Engineer: The target is an acylphosphatase from Pseudomonadota: MNTSPAVRRLLVSGLVQGVGYRHATTVVAARLAVHGWVRNLADGRVEVAVWGEAEAVARLIAWTRQGPPAGRVDGVLVEEGPAAWSGAATGFVQRPTAAGPEAL

The starting design is an 81-residue minibinder: SLSPMDRGMGKEMHDYFANSPELRKSYRKSLESMPLSELQTDVKNNSVLVKDKENYKKKHGSYPKTKEQYIDLRMAVPARR

Co-folded model of the target and the binder:
């Protein structure tokens, strides 16, 4: 039995900025009751930090591979995130654009 | 890998976003909360929006300049799948 939260960092590539990706991610995350944030990166990727119940996180990841209808997802790199994220905050928000991905 | 249920949920959510006036309205509100400079930067940094910017010019006679015009461009981006 796995009672620990899943904590993941996603790096999403493709036609993913300017197409409603971040907004759609916040809507899906809220419906799945997962926590974290989403932001654009200066290199054109989208970065997602997500934590919560393992099945719900897996469902969020599945959504990110699909994305909104105006976009085209070419790939999603999934990495374990630091455990400290899961103790920090609840909710799921957009963050300002960053020069590069969060250091893990 | 994804189960059939997870792929079905992903498609269902995708179709929901494509066909929901409520989600299009909330998307527009999210764009309205952004500063013009961020909207301009999003277009500049996203080379794949070049076609959409040209389509805007063809329809409206000029490229977008105001925040509302940039939002209109973003709302008109077609489904690509």
């Amino acid at each position: 039995m796995n009672t620990s939260p899943a904590v993941r960092r996603l790096l999403v590539s493709g036609l993913v900025q300017g197409v409603g990706y971040r907004h759609a991610t916040t809507v899906v995350a809220a419906r799945l009751a997962v926590h974290g944030w989403v932001r654009n990166l200066a290199d054109g990727r989208v970065e997602v930090a997500v934590w919560g119940e393992a099945e719900a996180v897996a469902r969020l990841i599945a959504w990110t591979r699909q994305g909104p209808p105006a976009g085209r997802v070419d790939g999603v790199l999934v990495e374990e995130g630091p455990a400290a994220w899961s103790g920090a905050a609840t909710g799921f928000v957009q963050r300002p654009t960053a020069a590069g991905p969060e250091a893990l | 890998s994804l189960s059939p249920m997870d792929r079905g949920m992903g498609k269902e959510m995708h179709d929901y976003f494509a066909n929901s006036p409520e989600l299009r309205k909330s998307y527009r509100k999210s764009l309205e909360s952004m500063p013009l400079s961020e909207l301009q930067t999003d277009v500049k940094n996203n080379s794949v929006l070049v076609k959409d910017k040209e389509n805007y010019k063809k329809k409206h006679g000029s490229y977008p300049k105001t925040k509302e015009q940039y939002i209109d461009l973003r709302m008109a981006v077609p489904a690509r799948r």

How does it sit?

Analyst: Every structure and binding outcome here is computed, not measured. The binder's first helix lies across a largely hydrophobic target patch around Val27, Val28, Trp63 and Pro69, and its second helix meets target His23. Binder Glu38 and Asp42 form salt bridges with target Arg22, while later segments reach the target loops around Gln17 and Ala70.

Engineer: The first step on the binder is Met9Phe + Met34Gln. Met9, in helix 1, rests against target Arg59, and loop residue Met34 grazes target Arg22. Would I regret ordering it?

Analyst: No, predicted binding improves greatly, and this becomes the reference. Phe9 reaches target Val28, Leu32 and Trp63 as well as Arg59, while Gln34 hydrogen-bonds to target Gln94. The ring plausibly fills the hydrophobic patch better, though either substitution could contribute.

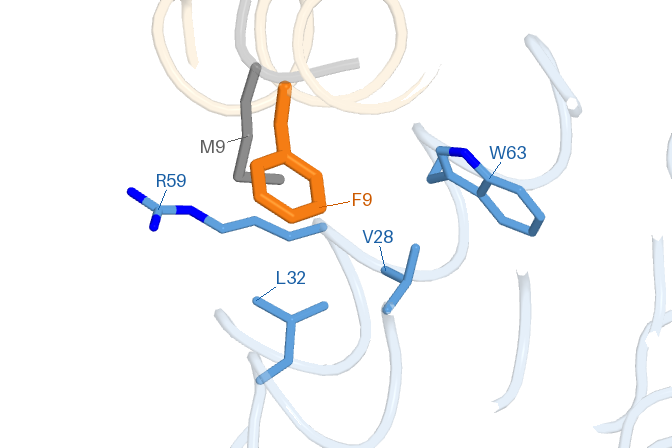
Met9Phe, with the old side chain gray, the new one orange, and target Val28, Leu32, Arg59 and Trp63 blue. Each close-up shows one of several predicted models, with close polar atoms joined by dashes; a bond that most other predictions lack is treated as absent in the text.

Engineer: Predict the consequence for target engagement of Phe9Pro, which replaces that ring on the patch.

Analyst: Probably weaker engagement, so Phe9 stays. Pro9 touches only target Arg59. Lost hydrophobic contact is a likely cause, and proline may also distort the helix.

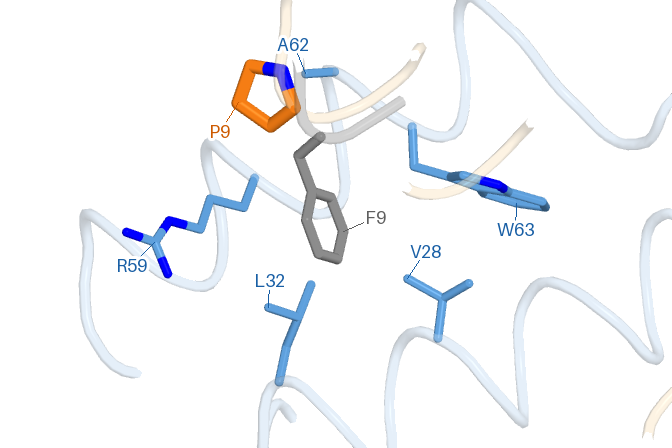
Phe9Pro beside target Val28, Leu32, Arg59, Ala62 and Trp63.

Engineer: Phe9Asp + Asn45Leu changes the same ring and helix 3, where Asn45 hydrogen-bonds to target Gln17 and the Ala42 backbone. Is binding up, down or flat?

Analyst: Sharply down in the prediction, and the reference stands. No reliable pose emerges, so the new contacts are unknown. A charge on the hydrophobic patch and a leucine side chain unable to hydrogen-bond could both hurt.

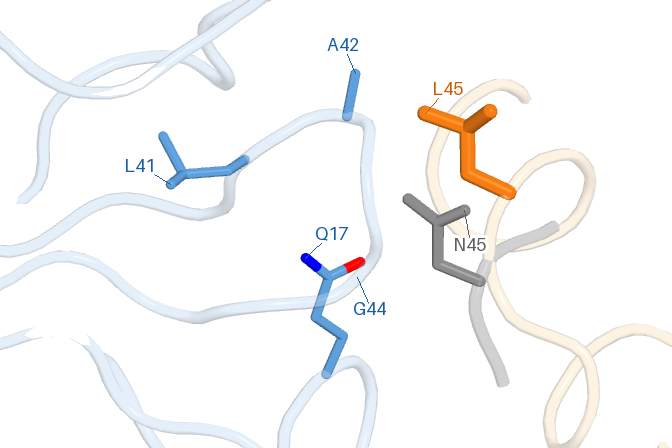
Asn45Leu laid onto the earlier design's pose, near target Gln17, Leu41, Ala42 and Gly44.

Engineer: Binder Ser30, in helix 2, touches target His23 and hydrogen-bonds to target Gln94. Can I order Ser30Leu without worrying about losing binding?

Analyst: No, binding likely drops steeply, so it is set aside. The binder can no longer be placed with confidence. Leucine removes the hydroxyl and adds nonpolar bulk at a site that seems to want a polar partner.

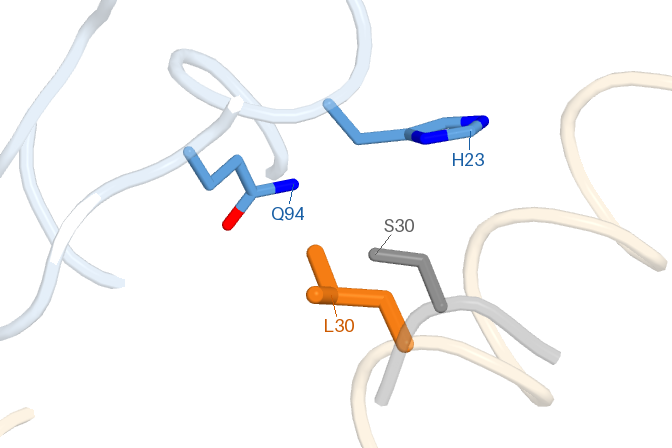
Ser30Leu with target His23 and Gln94.

Engineer: Would you expect Asp42Asn + Asn45Tyr to destabilise the complex? In helix 3, Asp42 pairs with target Arg22 and hydrogen-bonds to target Asn40, while Asn45 holds target Gln17.

Analyst: Yes, it is likely much destabilised, and neither is kept. There is no dependable pose to inspect. Neutralising Asp42 would remove its salt bridge, and tyrosine may be too bulky at position 45, but the effects can't be separated.

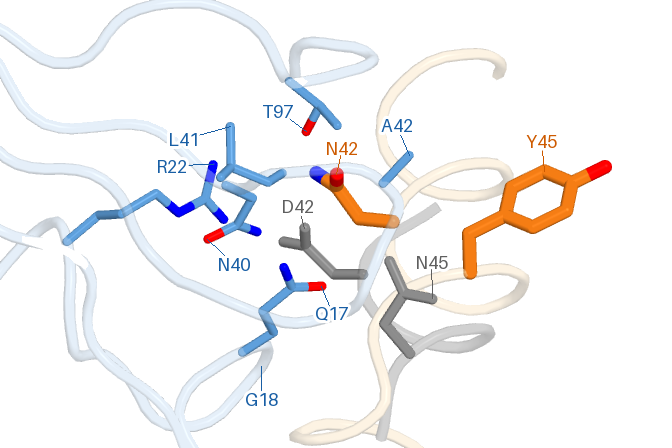
Asp42Asn + Asn45Tyr laid onto the earlier design's pose, with target residues including Gln17, Arg22 and Asn40.

Engineer: Ser30 still meets target His23 and Gln94, and binder Glu68, in helix 5, has no lasting contact. After Ser30Asn + Glu68Lys, does the design bind more or less avidly?

Analyst: More avidly, the prediction suggests, and this is the new reference. Asn30 keeps both of serine's partners, fitting a preference for a polar group there, and Lys68 makes no steady contact. The contacts don't explain the gain.

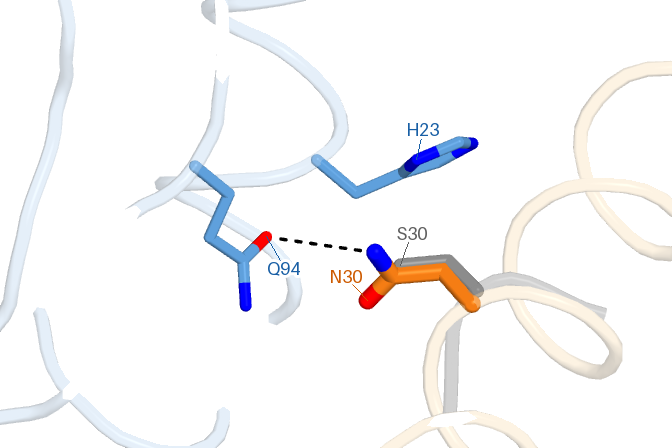
Ser30Asn with target His23 and Gln94.

Engineer: Is Met5Leu + Asn45Glu something I'd regret ordering? Met5, in helix 1, brushes target Arg59; Asn45 hydrogen-bonds to target Gln17 and lies against target Gly44.

Analyst: Probably; predicted binding gets much worse, so the reference holds. Leu5 still brushes Arg59, but Glu45 only skims target Gln17, Ala42 and Thr97. The lost hydrogen bond makes the longer, charged glutamate the likelier cause, though it isn't tested alone.

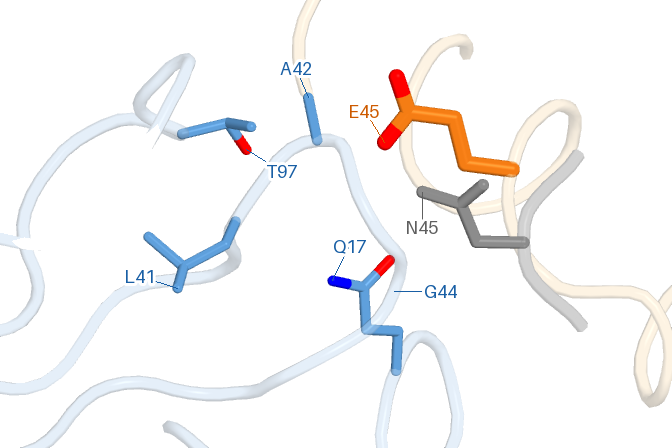
Asn45Glu near target Gln17, Leu41, Ala42, Gly44 and Thr97.

Engineer: Binder Leu23, in helix 2, leans on target Val27. Predict what Leu23Tyr does to engagement.

Analyst: Probably stronger engagement, and it joins the reference. Tyr23 covers target His23 and Ala24 along with Val27, so the broad ring seems to suit this helix face. Binder Arg74 also gains a hydrogen bond to the backbone of target Gly18.

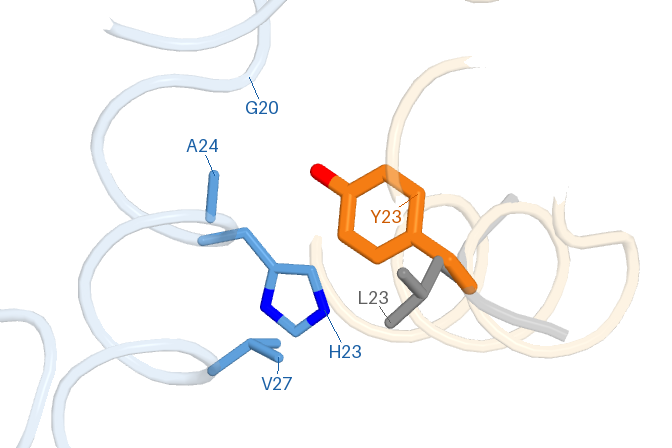
Leu23Tyr with target Gly20, His23, Ala24 and Val27.

Engineer: Binder Lys51, in helix 4, has no regular target partner. Up, down or flat after Lys51Ser?

Analyst: Flat, as modelled, so Lys51 stays. Serine finds no partner either, which presumably explains the indifference.

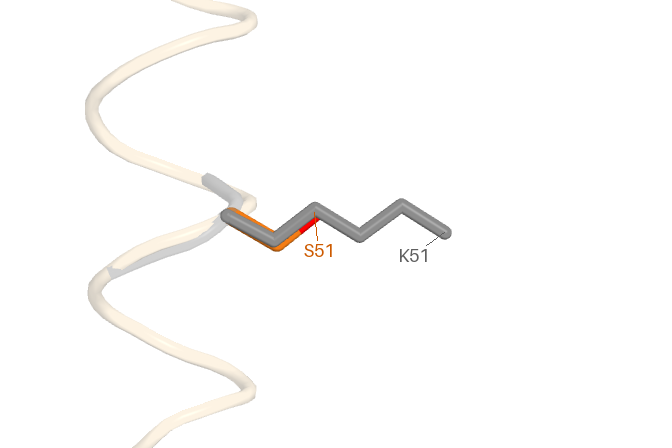
Lys51Ser, with no target residue close enough to be drawn.

Engineer: Binder Pro78 sits in a loop without a steady target contact. Can I order Pro78Asn without losing binding?

Analyst: Yes, binding is expected to hold steady, though the reference doesn't change. Asn78 just grazes target Ala70, probably too lightly to matter, and contacts elsewhere are both gained and lost.

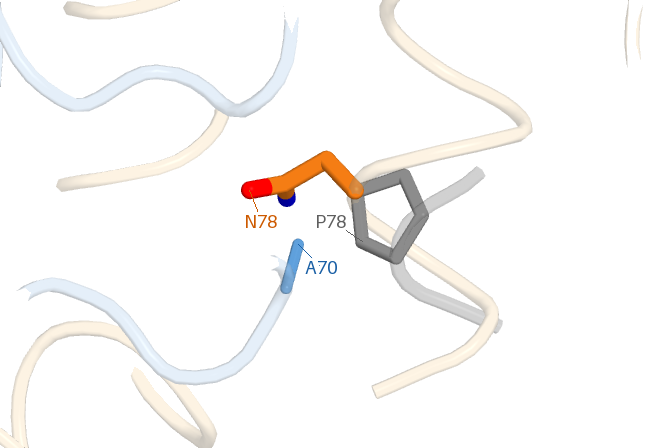
Pro78Asn beside target Ala70.

Engineer: In helix 3, Glu38 pairs with target Arg22 and hydrogen-bonds to target Thr97, while Asn45 bonds to target Gln17 and Ala42. Would Glu38Gly + Asn45Val destabilise the complex?

Analyst: Yes, severe destabilisation is predicted, and both are dropped. Neither new residue keeps a steady contact, the pose shifts, and binder Ser26 loses its hydrogen bonds to target His23. Removing these polar anchors probably frees helix 3, and glycine may loosen the helix itself.

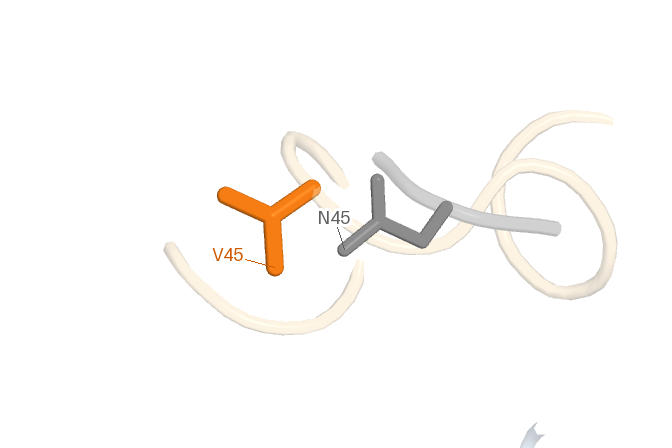
Asn45Val, with the old binder laid onto the new pose and no target residue close enough to be drawn.

Engineer: In helix 1, Gly10 hardly reaches target Gln66, and Phe17 covers target Ala24, Val27, Val28, Trp63 and Pro69. After Gly10Leu + Phe17Met, is binding more or less avid?

Analyst: More avid, by the prediction, and the pair enters the reference. Leu10 rests on target Trp63, with a backbone hydrogen bond to Gln66. Met17 gives up the valines and adds target Pro68, while binder Glu12 gains a salt bridge with target Arg31. Leucine may add burial and steady the helix, but the credit can't be divided.

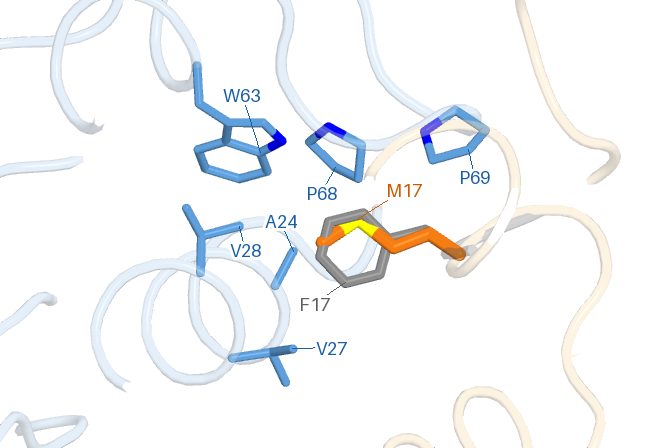
Phe17Met among target Ala24, Val27, Val28, Trp63, Pro68 and Pro69.

Engineer: Lys51 still lacks a target partner. Would I regret ordering Lys51Ser on this reference?

Analyst: Not really; computed binding is essentially unchanged, and the reference stays. Ser51 again appears to lie outside the interface.

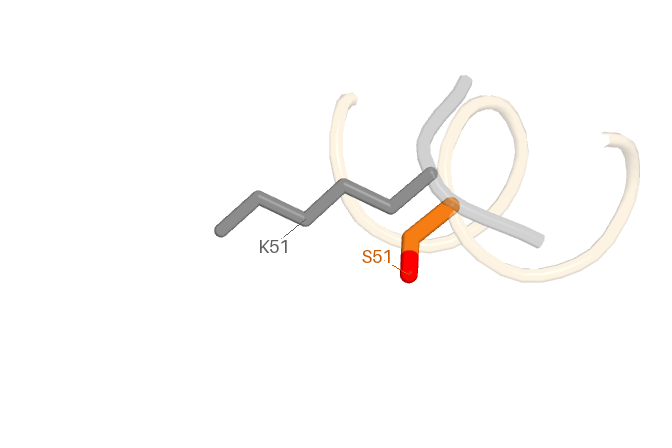
Lys51Ser, with no target residue near enough to show.

Engineer: Predict the consequence of Asp42Arg + Arg74Asp. Asp42 engages target Arg22 and Asn40; Arg74, in helix 5, bonds to the backbone of target Gly18 and sits near the like-charged Arg22.

Analyst: Probably far weaker engagement, so the swap is discarded. The binder shifts, Arg42 only skims target Leu15, Gly18, Val19 and Ala70, and Asp74 has no steady contact. A positive charge replacing Arg22's acidic partner is plausibly repelled, and losing the Gly18 bond may add to the cost.

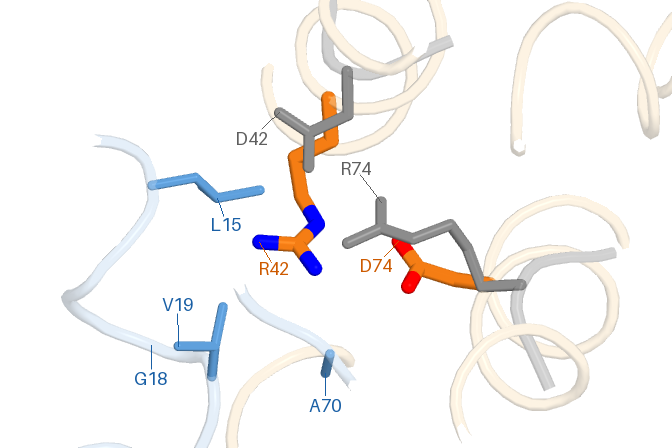
Asp42Arg + Arg74Asp, with the old binder laid onto the new pose, near target Leu15, Gly18, Val19 and Ala70.

Engineer: Met17 touches target Ala24, Trp63, Pro68 and Pro69, and binder loop residue Ala79 also touches Pro69. Up, down or flat after Met17Phe + Ala79Gly?

Analyst: Flat in the prediction, so neither is carried forward. Phe17 trades target Pro68 for Val27 and Val28. Gly79 makes a backbone hydrogen bond with target Ala70, while binder Arg80 loses its own to Pro69. These exchanges may roughly cancel.

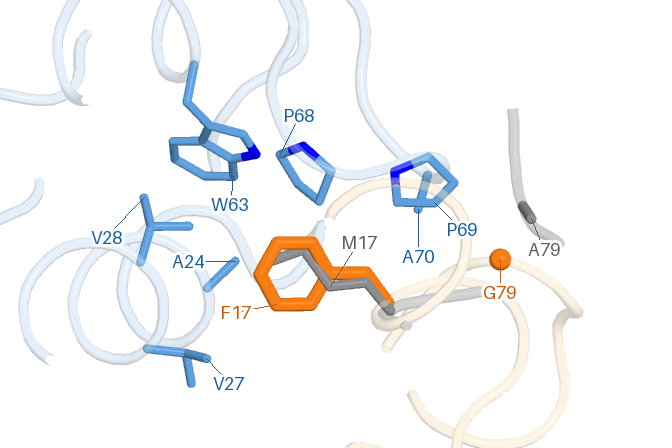
Met17Phe + Ala79Gly with target residues including Val27, Val28, Trp63, Pro69 and Ala70.

Engineer: Phe9 lies against target Val28, Leu32 and Arg59, and Leu10 against target Trp63. Can I order Phe9Asn + Leu10Lys without worrying about binding?

Analyst: No, binding is expected to drop, and the reference stands. Asn9 has no lasting contact, Lys10 touches only target Gln66, and the bridge from binder Glu12 to target Arg31 disappears. Polar side chains seem poorly suited to covering this hydrophobic patch.

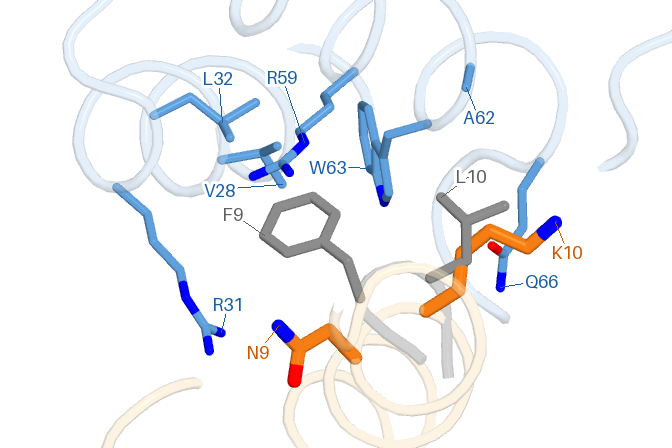
Phe9Asn + Leu10Lys with target residues including Val28, Leu32, Arg59, Trp63 and Gln66.

Engineer: Would you expect Glu12Val + Met17Ile to destabilise the complex? Glu12 makes that bridge from helix 1, and Met17 spans target Ala24, Trp63, Pro68 and Pro69.

Analyst: No, predicted stability stays about the same, and the reference is retained. Val12 has no steady contact, while Ile17 keeps Trp63 and Pro69. The salt bridge looks dispensable, although a new contact between binder Tyr16 and target Val27 may compensate.

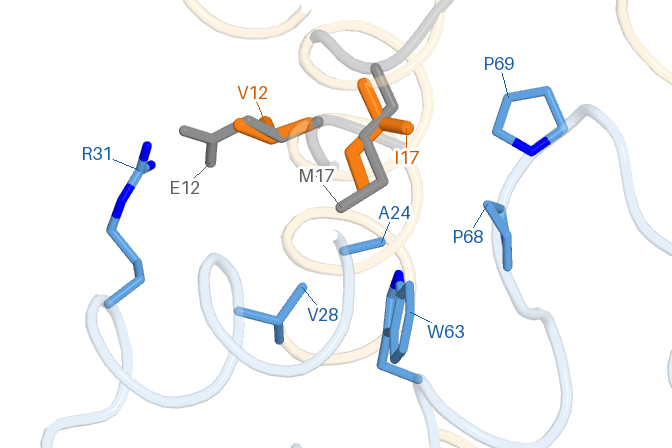
Glu12Val + Met17Ile with target residues including Arg31, Trp63 and Pro69.

Engineer: Glu12 pairs with target Arg31, and Tyr23 rests on target His23 and Val27. After Glu12Asp + Tyr23Phe, does the design bind more or less avidly?

Analyst: Apparently neither; modelled binding looks unchanged, and the reference remains. The shorter Asp12 loses the bridge, while Phe23 covers target His23, Ala24 and Val27. That suggests the ring matters more than its hydroxyl.

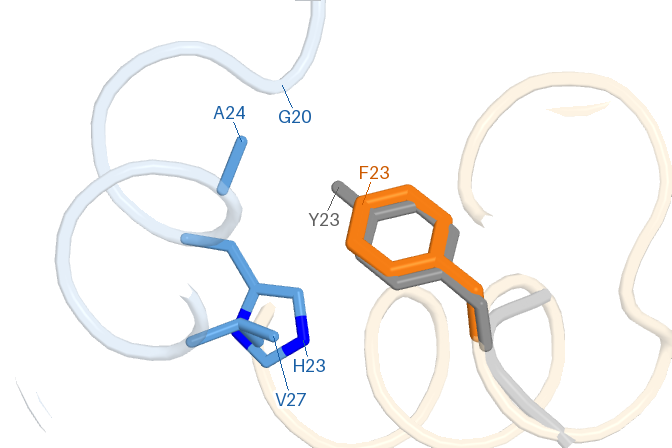
Tyr23Phe with target Gly20, His23, Ala24 and Val27.

Engineer: Which design comes out best overall?

Analyst: The one carrying Met9Phe + Gly10Leu + Phe17Met + Leu23Tyr + Ser30Asn + Met34Gln + Glu68Lys. It is predicted to bind far better than the start, with a confidently modelled interface.

Its sequence is: SLSPMDRGFLKEMHDYMANSPEYRKSYRKNLESQPLSELQTDVKNNSVLVKDKENYKKKHGSYPKTKKQYIDLRMAVPARR

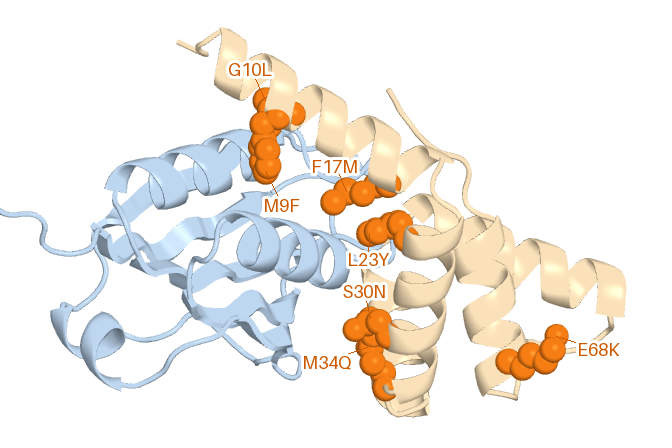
The whole final complex, with the target pale blue, the binder pale orange, and side chains that differ from the start as orange spheres.

Engineer: So what does this target want from a binder?

Analyst: The predictions favor a hydrophobic face on helix 1: phenylalanine at binder position 9 against target Val28 and Leu32, leucine at 10 against target Trp63, and a nonpolar residue at 17, where methionine, phenylalanine and isoleucine all appear acceptable. On helix 2 they favor an aromatic ring at 23 over target His23 and Val27, and a small polar side chain at 30 that can hydrogen-bond to target Gln94.

On helix 3 they favor acids at binder positions 38 and 42 facing target Arg22, and asparagine at 45 beside target Gln17, although these positions only change in paired substitutions. Binder positions 12, 51 and 78 look tolerant of the replacements tried. The predictions argue against proline or polar residues at 9, leucine at 30, removing or reversing the negative charges beside target Arg22, and giving up the hydrogen bonds of binder Asn45.